# Fitting a helical minibinder to a MoaD/ThiS family protein

The surface this binder covers is a patch of hydrophobic strand residues, bordered by polar loops and a short helix. It belongs to a MoaD/ThiS family protein from a Gemmatimonadaceae bacterium. All structures and binding effects described here are predicted by computation, not measured in a laboratory.

Target sequence: MITIELPRSLIGPNDKGTIVLQENFRTVGDAIRALETHTPAAIDSVLDERGNLRQHVNVFLNAENTRFLNGLDTPAPDGSRIFVIGAISGG

Starting binder, 67 residues: PLTDAEYKALVELLVKELVRAPEASPEGYRRFLSAFERIAEATGSERTRANASALAEVVRAILRAMQ

Here is the predicted structure of the unmutated complex.
């Protein structure tokens, strides 16, 4: 089970900011990609067409910025909290 | 003054609050910006400074998008 926290600046006022995914994921990137079925518009705000984080998006795993770890390939242990922080793009 | 561990914990709290903020006002985001800038200036931890600086950049981008 992975909890993903998304700011209102990325997903709009009508969406929930917390998404709980019941699956296990190997990496932070796999967990974020699973958002496609939950909030398809949010995934475009987080990842570009190449699957990389957009420039103004930061992803934290348990308070560590994944940019200083292994990026989206950072392991995401069960029970982790993933915080996505960025500006609204598009829209 | 805070210890490096306390600055790290403060960044963690501010990240949570930033993500969960119920208001998207420019004034609210300016408070977050100021907090991250002060942490980046004050902390002795290179990683905490880099994180706080990166978060300040994110908040600046949010503020630009709100104009």
């Amino acid at each position: 089970m992975i909890t993903i926290e998304l700011p209102r600046s990325l997903i709009g006022p009508n969406d929930k900011g917390t998404i709980v995914l019941q699956e296990n994921f190997r990496t932070v990137g796999d967990a974020i990609r699973a958002l496609e079925t939950h909030t398809p518009a949010a995934i475009d705000s987080v990842l570009d067409e190449r699957g990389n984080l957009r420039q103004h998006v930061n992803v934290f795993l348990n308070a560590e910025n994944t940019r200083f770890l292994n990026g989206l390939d950072t392991p995401a242990p069960d029970g982790s909290r993933i915080f996505v922080i960025g500006a609204i793009s598009g829209g | 003054p805070l210890t490096d561990a306390e600055y790290k914990a403060l960044v963690e709290l501010l990240v949570k609050e930033l993500v969960r903020a119920p208001e998207a006002s420019p004034e609210g985001y300016r408070r977050f910006l100021s907090a991250f800038e002060r942490i980046a200036e004050a902390t002795g931890s290179e990683r905490t400074r880099a994180n706080a600086s990166a978060l300040a950049e994110v908040v600046r981008a949010i503020l630009r998008a709100m104009q």

Helices 1 and 3 of the binder face the target. Each trial makes one or more swaps in the working design, the best so far, and is compared with it.

## Helix 3 and the target's loops

Problem: What does Arg31Pro + Ala50Arg do to the starting binder?

Solution: It brings a predicted gain and becomes the working design. Position 31, in helix 2, has no lasting target contact either way. Arg50 lies against the target's Phe68, as alanine did, but offers the ring a longer side chain. The binder shifts, and its Tyr7 hydrogen-bonds to the backbone of target Ala63. Neither swap can be credited alone.

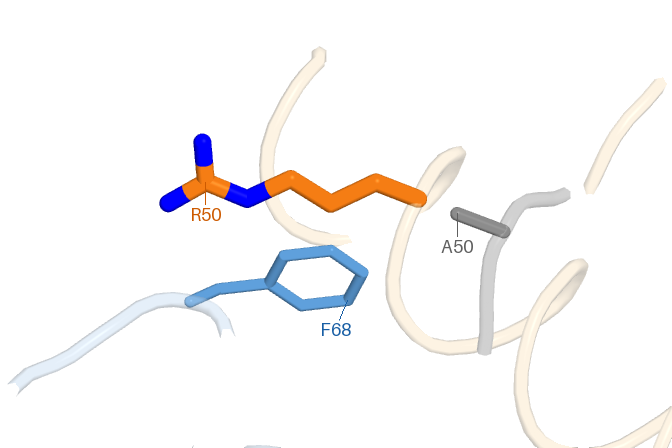
Ala50Arg beside target Phe68, with the old side chain gray, the new one orange and target residues blue. Dashes in these pictures mark polar contacts in a single prediction; the text counts only contacts that most of the models share.

Problem: How does Arg47Tyr, in helix 3, fare?

Solution: The predicted loss is large. Arg47 forms a salt bridge with the target's Glu64, which neutral tyrosine cannot replace. The lost charge is a plausible cause, but the variant's placement is too uncertain to read its contacts.

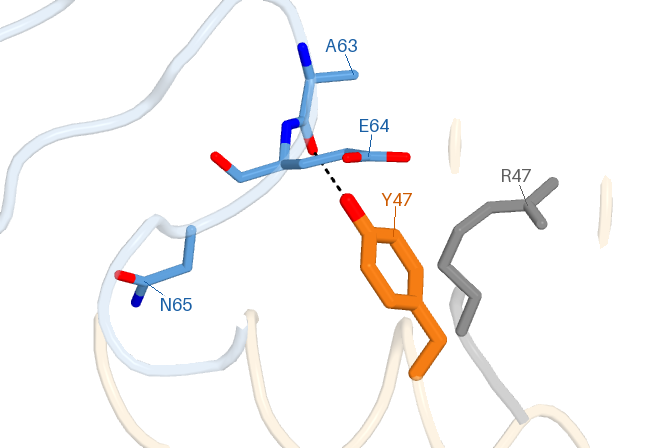
Arg47Tyr with target Ala63, Glu64 and Asn65.

Problem: What comes of Val58Ile, further along this helix?

Solution: A better predicted binder results, and the swap stays. Valine touches the target's Asn58 and Ile85; isoleucine keeps both and also reaches Phe60. Its extra carbon probably fills spare room on the hydrophobic patch.

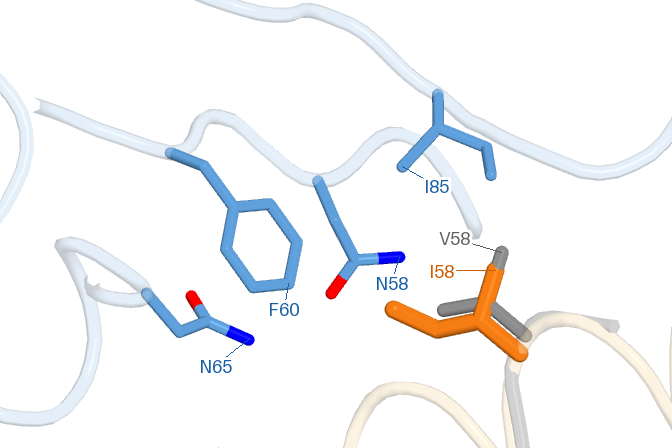
Val58Ile with target Asn58, Phe60, Asn65 and Ile85.

Problem: What happens with Tyr7Ala + Arg47Ser + Arg50Gln?

Solution: This is a much poorer predicted binder. Both arginines now pair with the target's Glu64, and the swaps remove both salt bridges. Gln50 only grazes target Phe68, Ala7 loses the hold on target Ala63, and the binder moves. The damage cannot be divided among the three.

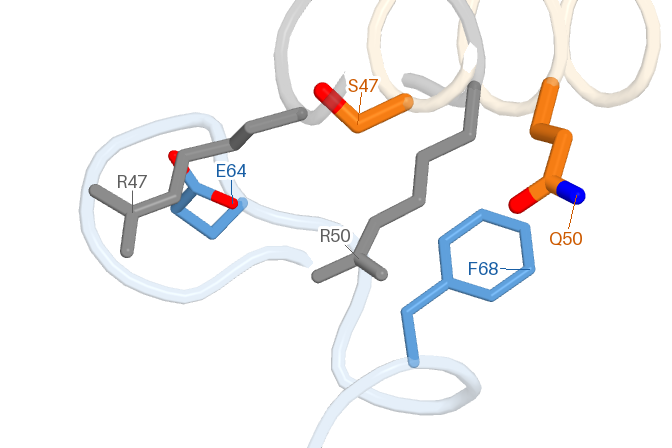
Arg50Gln and Arg47Ser with target Glu64 and Phe68.

Problem: How does the design respond to Ile62Arg, late in helix 3?

Solution: It suffers a large predicted loss. Ile62 rests on the target's Ile85 and Gly86, whereas arginine meets Ile88 and the binder repositions. A long, charged side chain seems ill suited to this nonpolar spot.

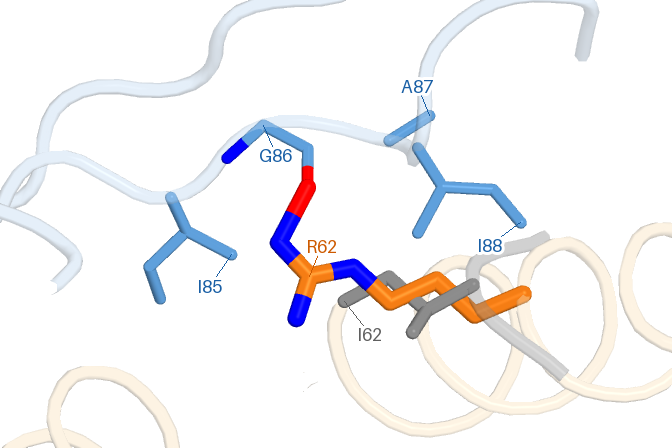
Ile62Arg with target Ile85, Gly86, Ala87 and Ile88.

Problem: What is the effect of Lys16Arg + Glu46Ala + Ala54Ser?

Solution: Together they give a predicted gain and enter the working design. Positions 16 and 46 make no persistent target contact before or after. Ser54 keeps alanine's contact with target Phe68, and its hydroxyl adds a hydrogen bond to target Asn65. That is the most visible explanation, though the swap is not tested alone.

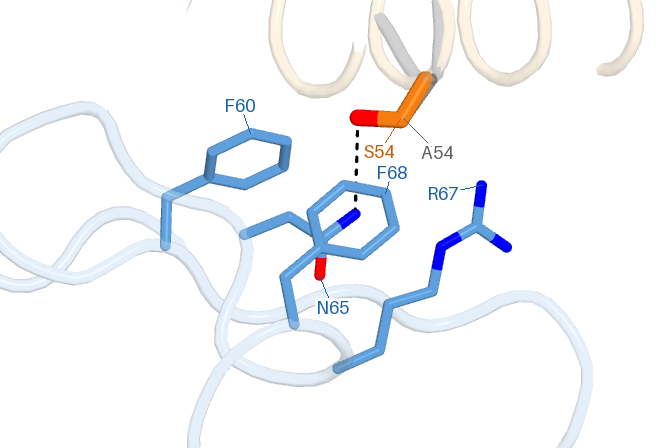
Ala54Ser with target Phe60, Asn65, Arg67 and Phe68.

## Across the binder's three helices

Problem: How does Leu18Trp, in helix 1, turn out?

Solution: It causes a large predicted loss. Leu18 nestles against the target's Pro7, Phe83 and Ile85, and its backbone hydrogen-bonds to that of target Arg8. Tryptophan retains only Ile85, suggesting that its double ring is too bulky here.

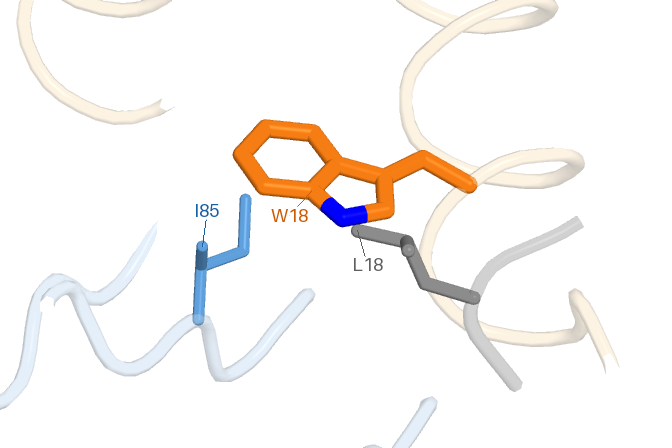
Leu18Trp with target Ile85, the old binder laid onto the new pose.

Problem: What does Tyr7Lys, early in helix 1, change?

Solution: The variant is a poorer predicted binder. Tyrosine lies on the target's Ala63 and hydrogen-bonds to its backbone, while flexible lysine finds no stable partner. The ring appears to help hold helix 1 in the present arrangement.

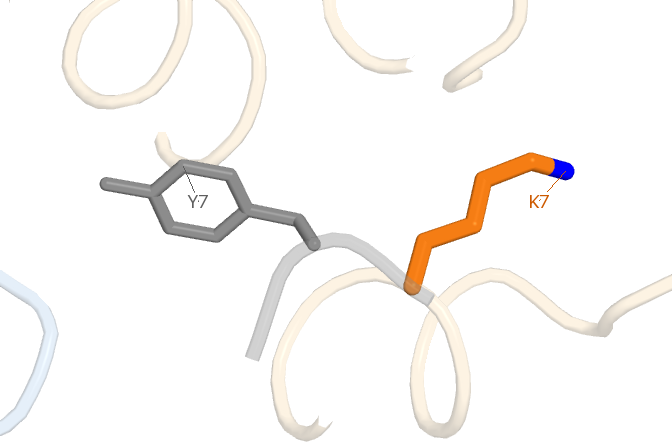
Tyr7Lys, with the old binder laid onto the new pose and no target residue close enough to draw.

Problem: Does Arg30Glu, in helix 2, matter?

Solution: Predicted binding is about the same, and the swap is not kept. Neither side chain engages the target, which probably explains why reversing the charge matters so little.

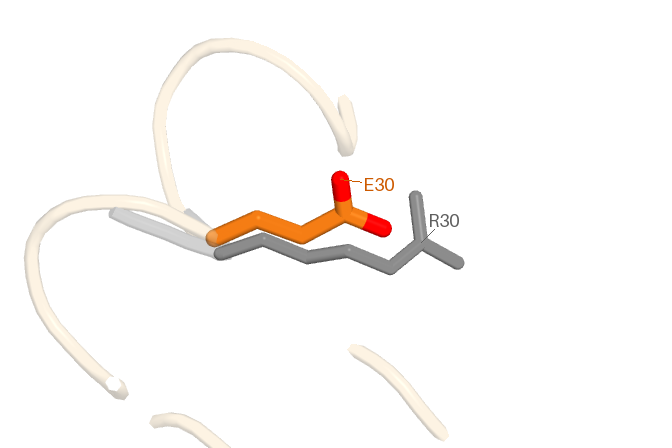
Arg30Glu, with no target residue close enough to draw.

Problem: What follows from Leu55Gly, in the middle of helix 3?

Solution: A predicted gain follows, and Gly55 joins the working design. Leucine presses on the target's Phe60, which glycine hardly reaches. The binder resettles: its Tyr7 leaves target Ala63, while its Glu12 comes against target Asn62, Ala63 and Arg81. Glycine usually destabilizes helices, but removing bulk here may let the binder sit more comfortably.

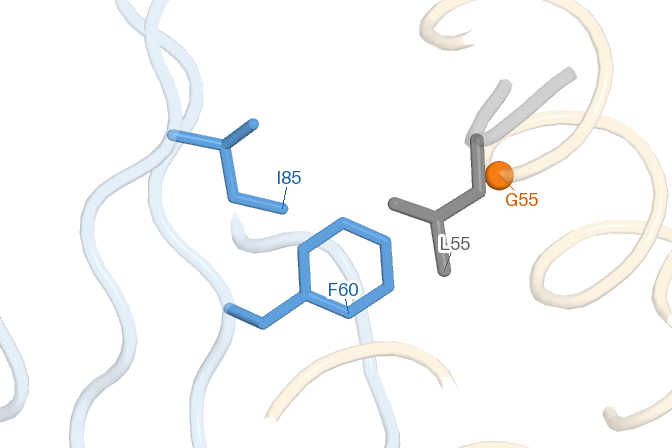
Leu55Gly with target Phe60 and Ile85.

## Helix 1 and the target's strands

Problem: What does Val11Ile + Val19Lys do in helix 1?

Solution: It produces a large predicted loss. Ile11 extends valine's contact with target Ala63 to Phe60 and Phe83. Val19 sits among the target's Glu5, Leu6, Pro7, Phe83 and Ile85, but lysine turns to salt-bridge with Glu5 and hydrogen-bond to Thr18, and the binder shifts. Vacating that largely hydrophobic niche may outweigh the new bonds, although Ile11 could share the blame.

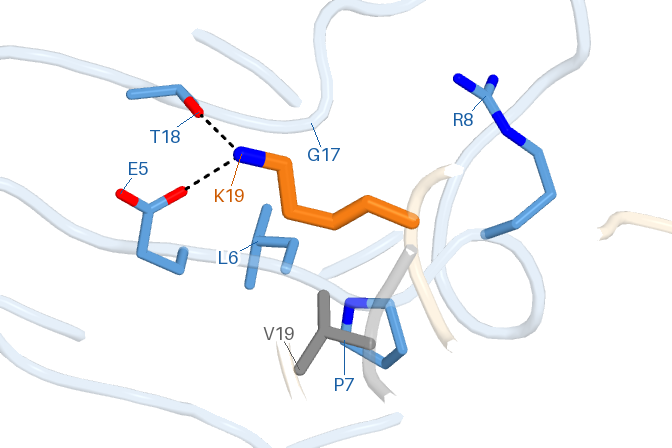
Val19Lys with target Glu5, Leu6, Pro7, Arg8, Gly17 and Thr18, the old binder laid onto the new pose.

Problem: How does Glu12Asp + Tyr29Lys + Ala65Lys compare?

Solution: It is a poorer predicted binder. Shorter Asp12 keeps the target's Asn62 and Ala63 but loses Phe83 and the salt bridge to Arg81. Position 29 stays clear of the target, while Lys65 adds hydrogen bonds to target Ser89 and the Ala87 backbone. Reduced reach at position 12 is one possible cause among the three swaps.

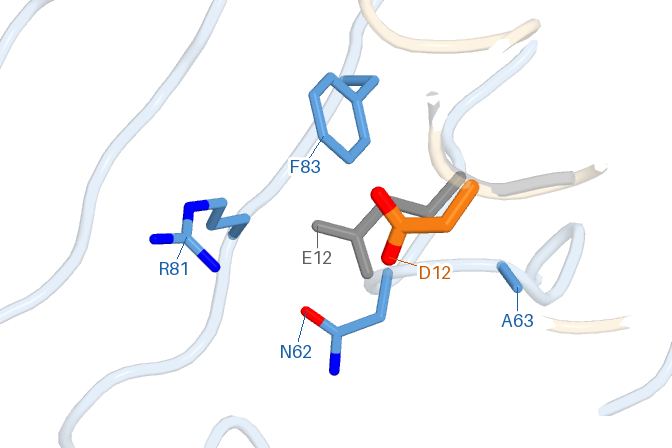
Glu12Asp with target Asn62, Ala63, Arg81 and Phe83.

## The target's tail and the rim of the strands

Problem: What about Ala61Ile, late in helix 3?

Solution: The prediction hardly moves, so alanine stays. Isoleucine reaches the target's Ala87 where alanine has no regular contact, but this peripheral touch apparently adds little.

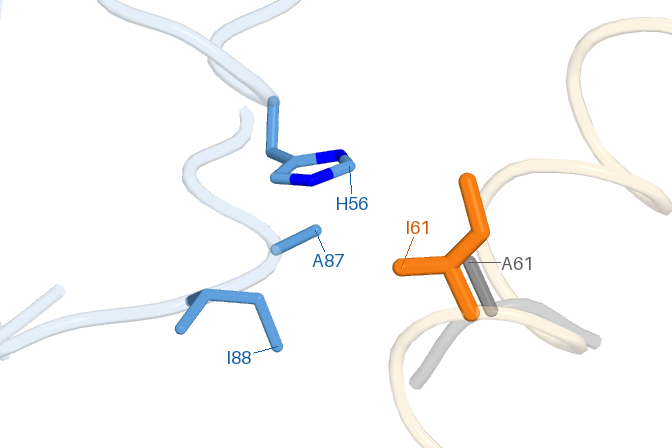
Ala61Ile with target His56, Ala87 and Ile88.

Problem: How does Ile62Leu fare next door?

Solution: There is no clear predicted change, and isoleucine remains. Ile62 now only brushes the target's Ala87, and leucine meets it more fully. These similarly sized nonpolar side chains seem interchangeable here.

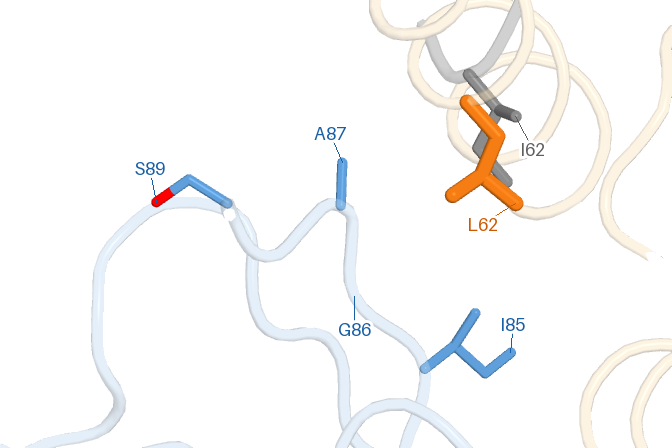
Ile62Leu with target Ile85, Gly86, Ala87 and Ser89.

Problem: What results from Glu12Gln + Arg20Leu in helix 1?

Solution: Predicted binding holds level, and the pair is set aside. Gln12 gives up the salt bridge to target Arg81 but still covers Asn62, Ala63 and Phe83. Leu20 loses arginine's salt bridge to target Glu5, which the binder's Arg16 takes over. That handover may compensate, and length may matter more than charge at position 12.

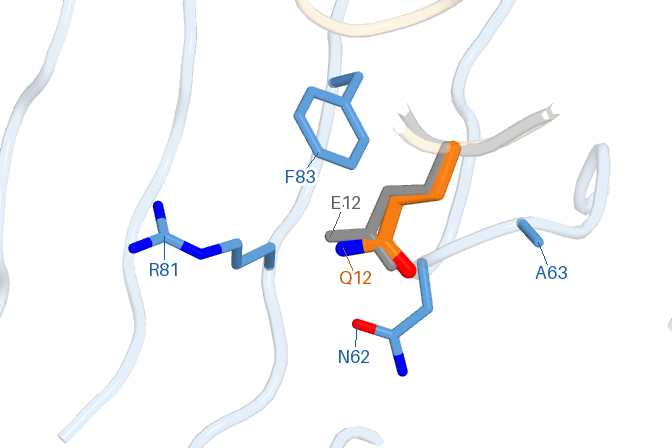
Glu12Gln with target Asn62, Ala63, Arg81 and Phe83.

Problem: Does Ala65Met, near the binder's end, make a difference?

Solution: The prediction is essentially unchanged, so it is not carried forward. Like alanine, methionine makes no lasting target contact, leaving its extra hydrophobic surface unused.

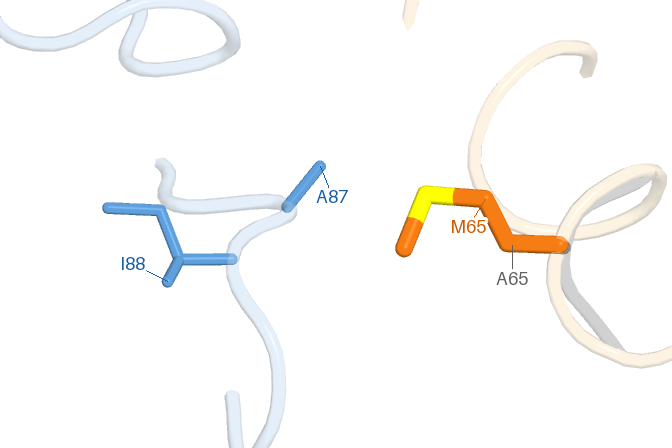
Ala65Met with target Ala87 and Ile88.

Problem: What happens with Val19Phe + Ile62Val?

Solution: The result is a far poorer predicted binder. Phe19 keeps all of valine's partners and adds target Val84, while Val62 skims target Ala87 as isoleucine does. However, the binder's Glu12 loses target Arg81 and Phe83. The ring may wedge helix 1 out of place, though neither swap is tested separately.

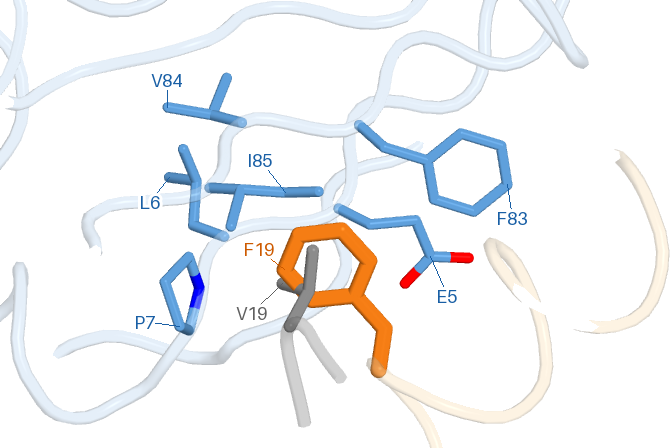
Val19Phe with target Glu5, Leu6, Pro7, Phe83, Val84 and Ile85.

Problem: How does Arg16Gln, in helix 1, compare?

Solution: It is about even in predicted binding and is not adopted. Arg16 now lies on the target's Phe83, close to the like-charged Arg81. Glutamine keeps Phe83 and hydrogen-bonds to Arg81, but the binder's Glu12 loses some contact with that arginine, perhaps cancelling the benefit.

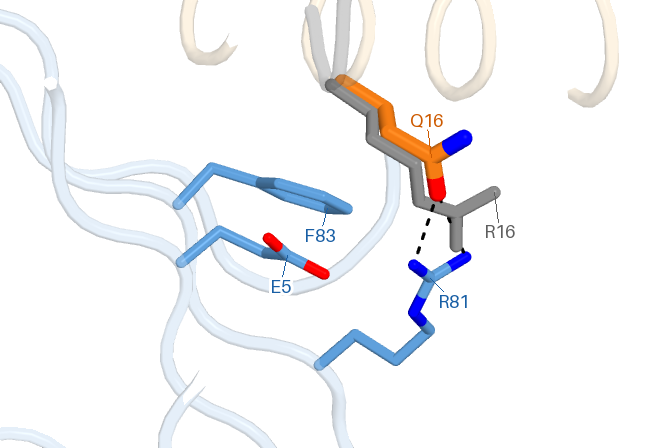
Arg16Gln with target Glu5, Arg81 and Phe83.

## What this surface wants

The best design is the one reached with Leu55Gly, which also carries Lys16Arg + Arg31Pro + Glu46Ala + Ala50Arg + Ala54Ser + Val58Ile. It is a far better predicted binder than the start, with a confidently modelled interface.

Final sequence: PLTDAEYKALVELLVRELVRAPEASPEGYRPFLSAFERIAEATGSARTRRNASSGAEIVRAILRAMQ

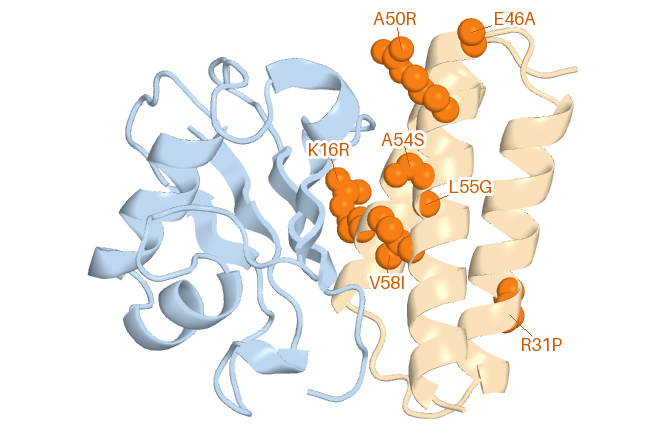
The final complex, with the target pale blue, the binder pale orange and side chains that differ from the start as orange spheres.

The predictions favor medium-sized aliphatic side chains over the target's Pro7, Phe60, Phe83 and Ile85, supplied by the binder's Val15, Leu18, Val19 and Ile58. They also favor leaving room at binder position 55, where glycine beats leucine.

Around that core, the favored binder has Arg47 paired with target Glu64, Arg50 on target Phe68, and a small hydrogen-bonding Ser54 beside target Asn65. Binder position 12 appears to need the reach of glutamate or glutamine, and position 62 accepts isoleucine or leucine.

The predictions argue against tryptophan at binder position 18, arginine at 62 and removing the positive charge at 47. Less certainly, they disfavor lysine or phenylalanine at 19. Extra hydrophobic bulk near the target's tail brings no clear predicted benefit.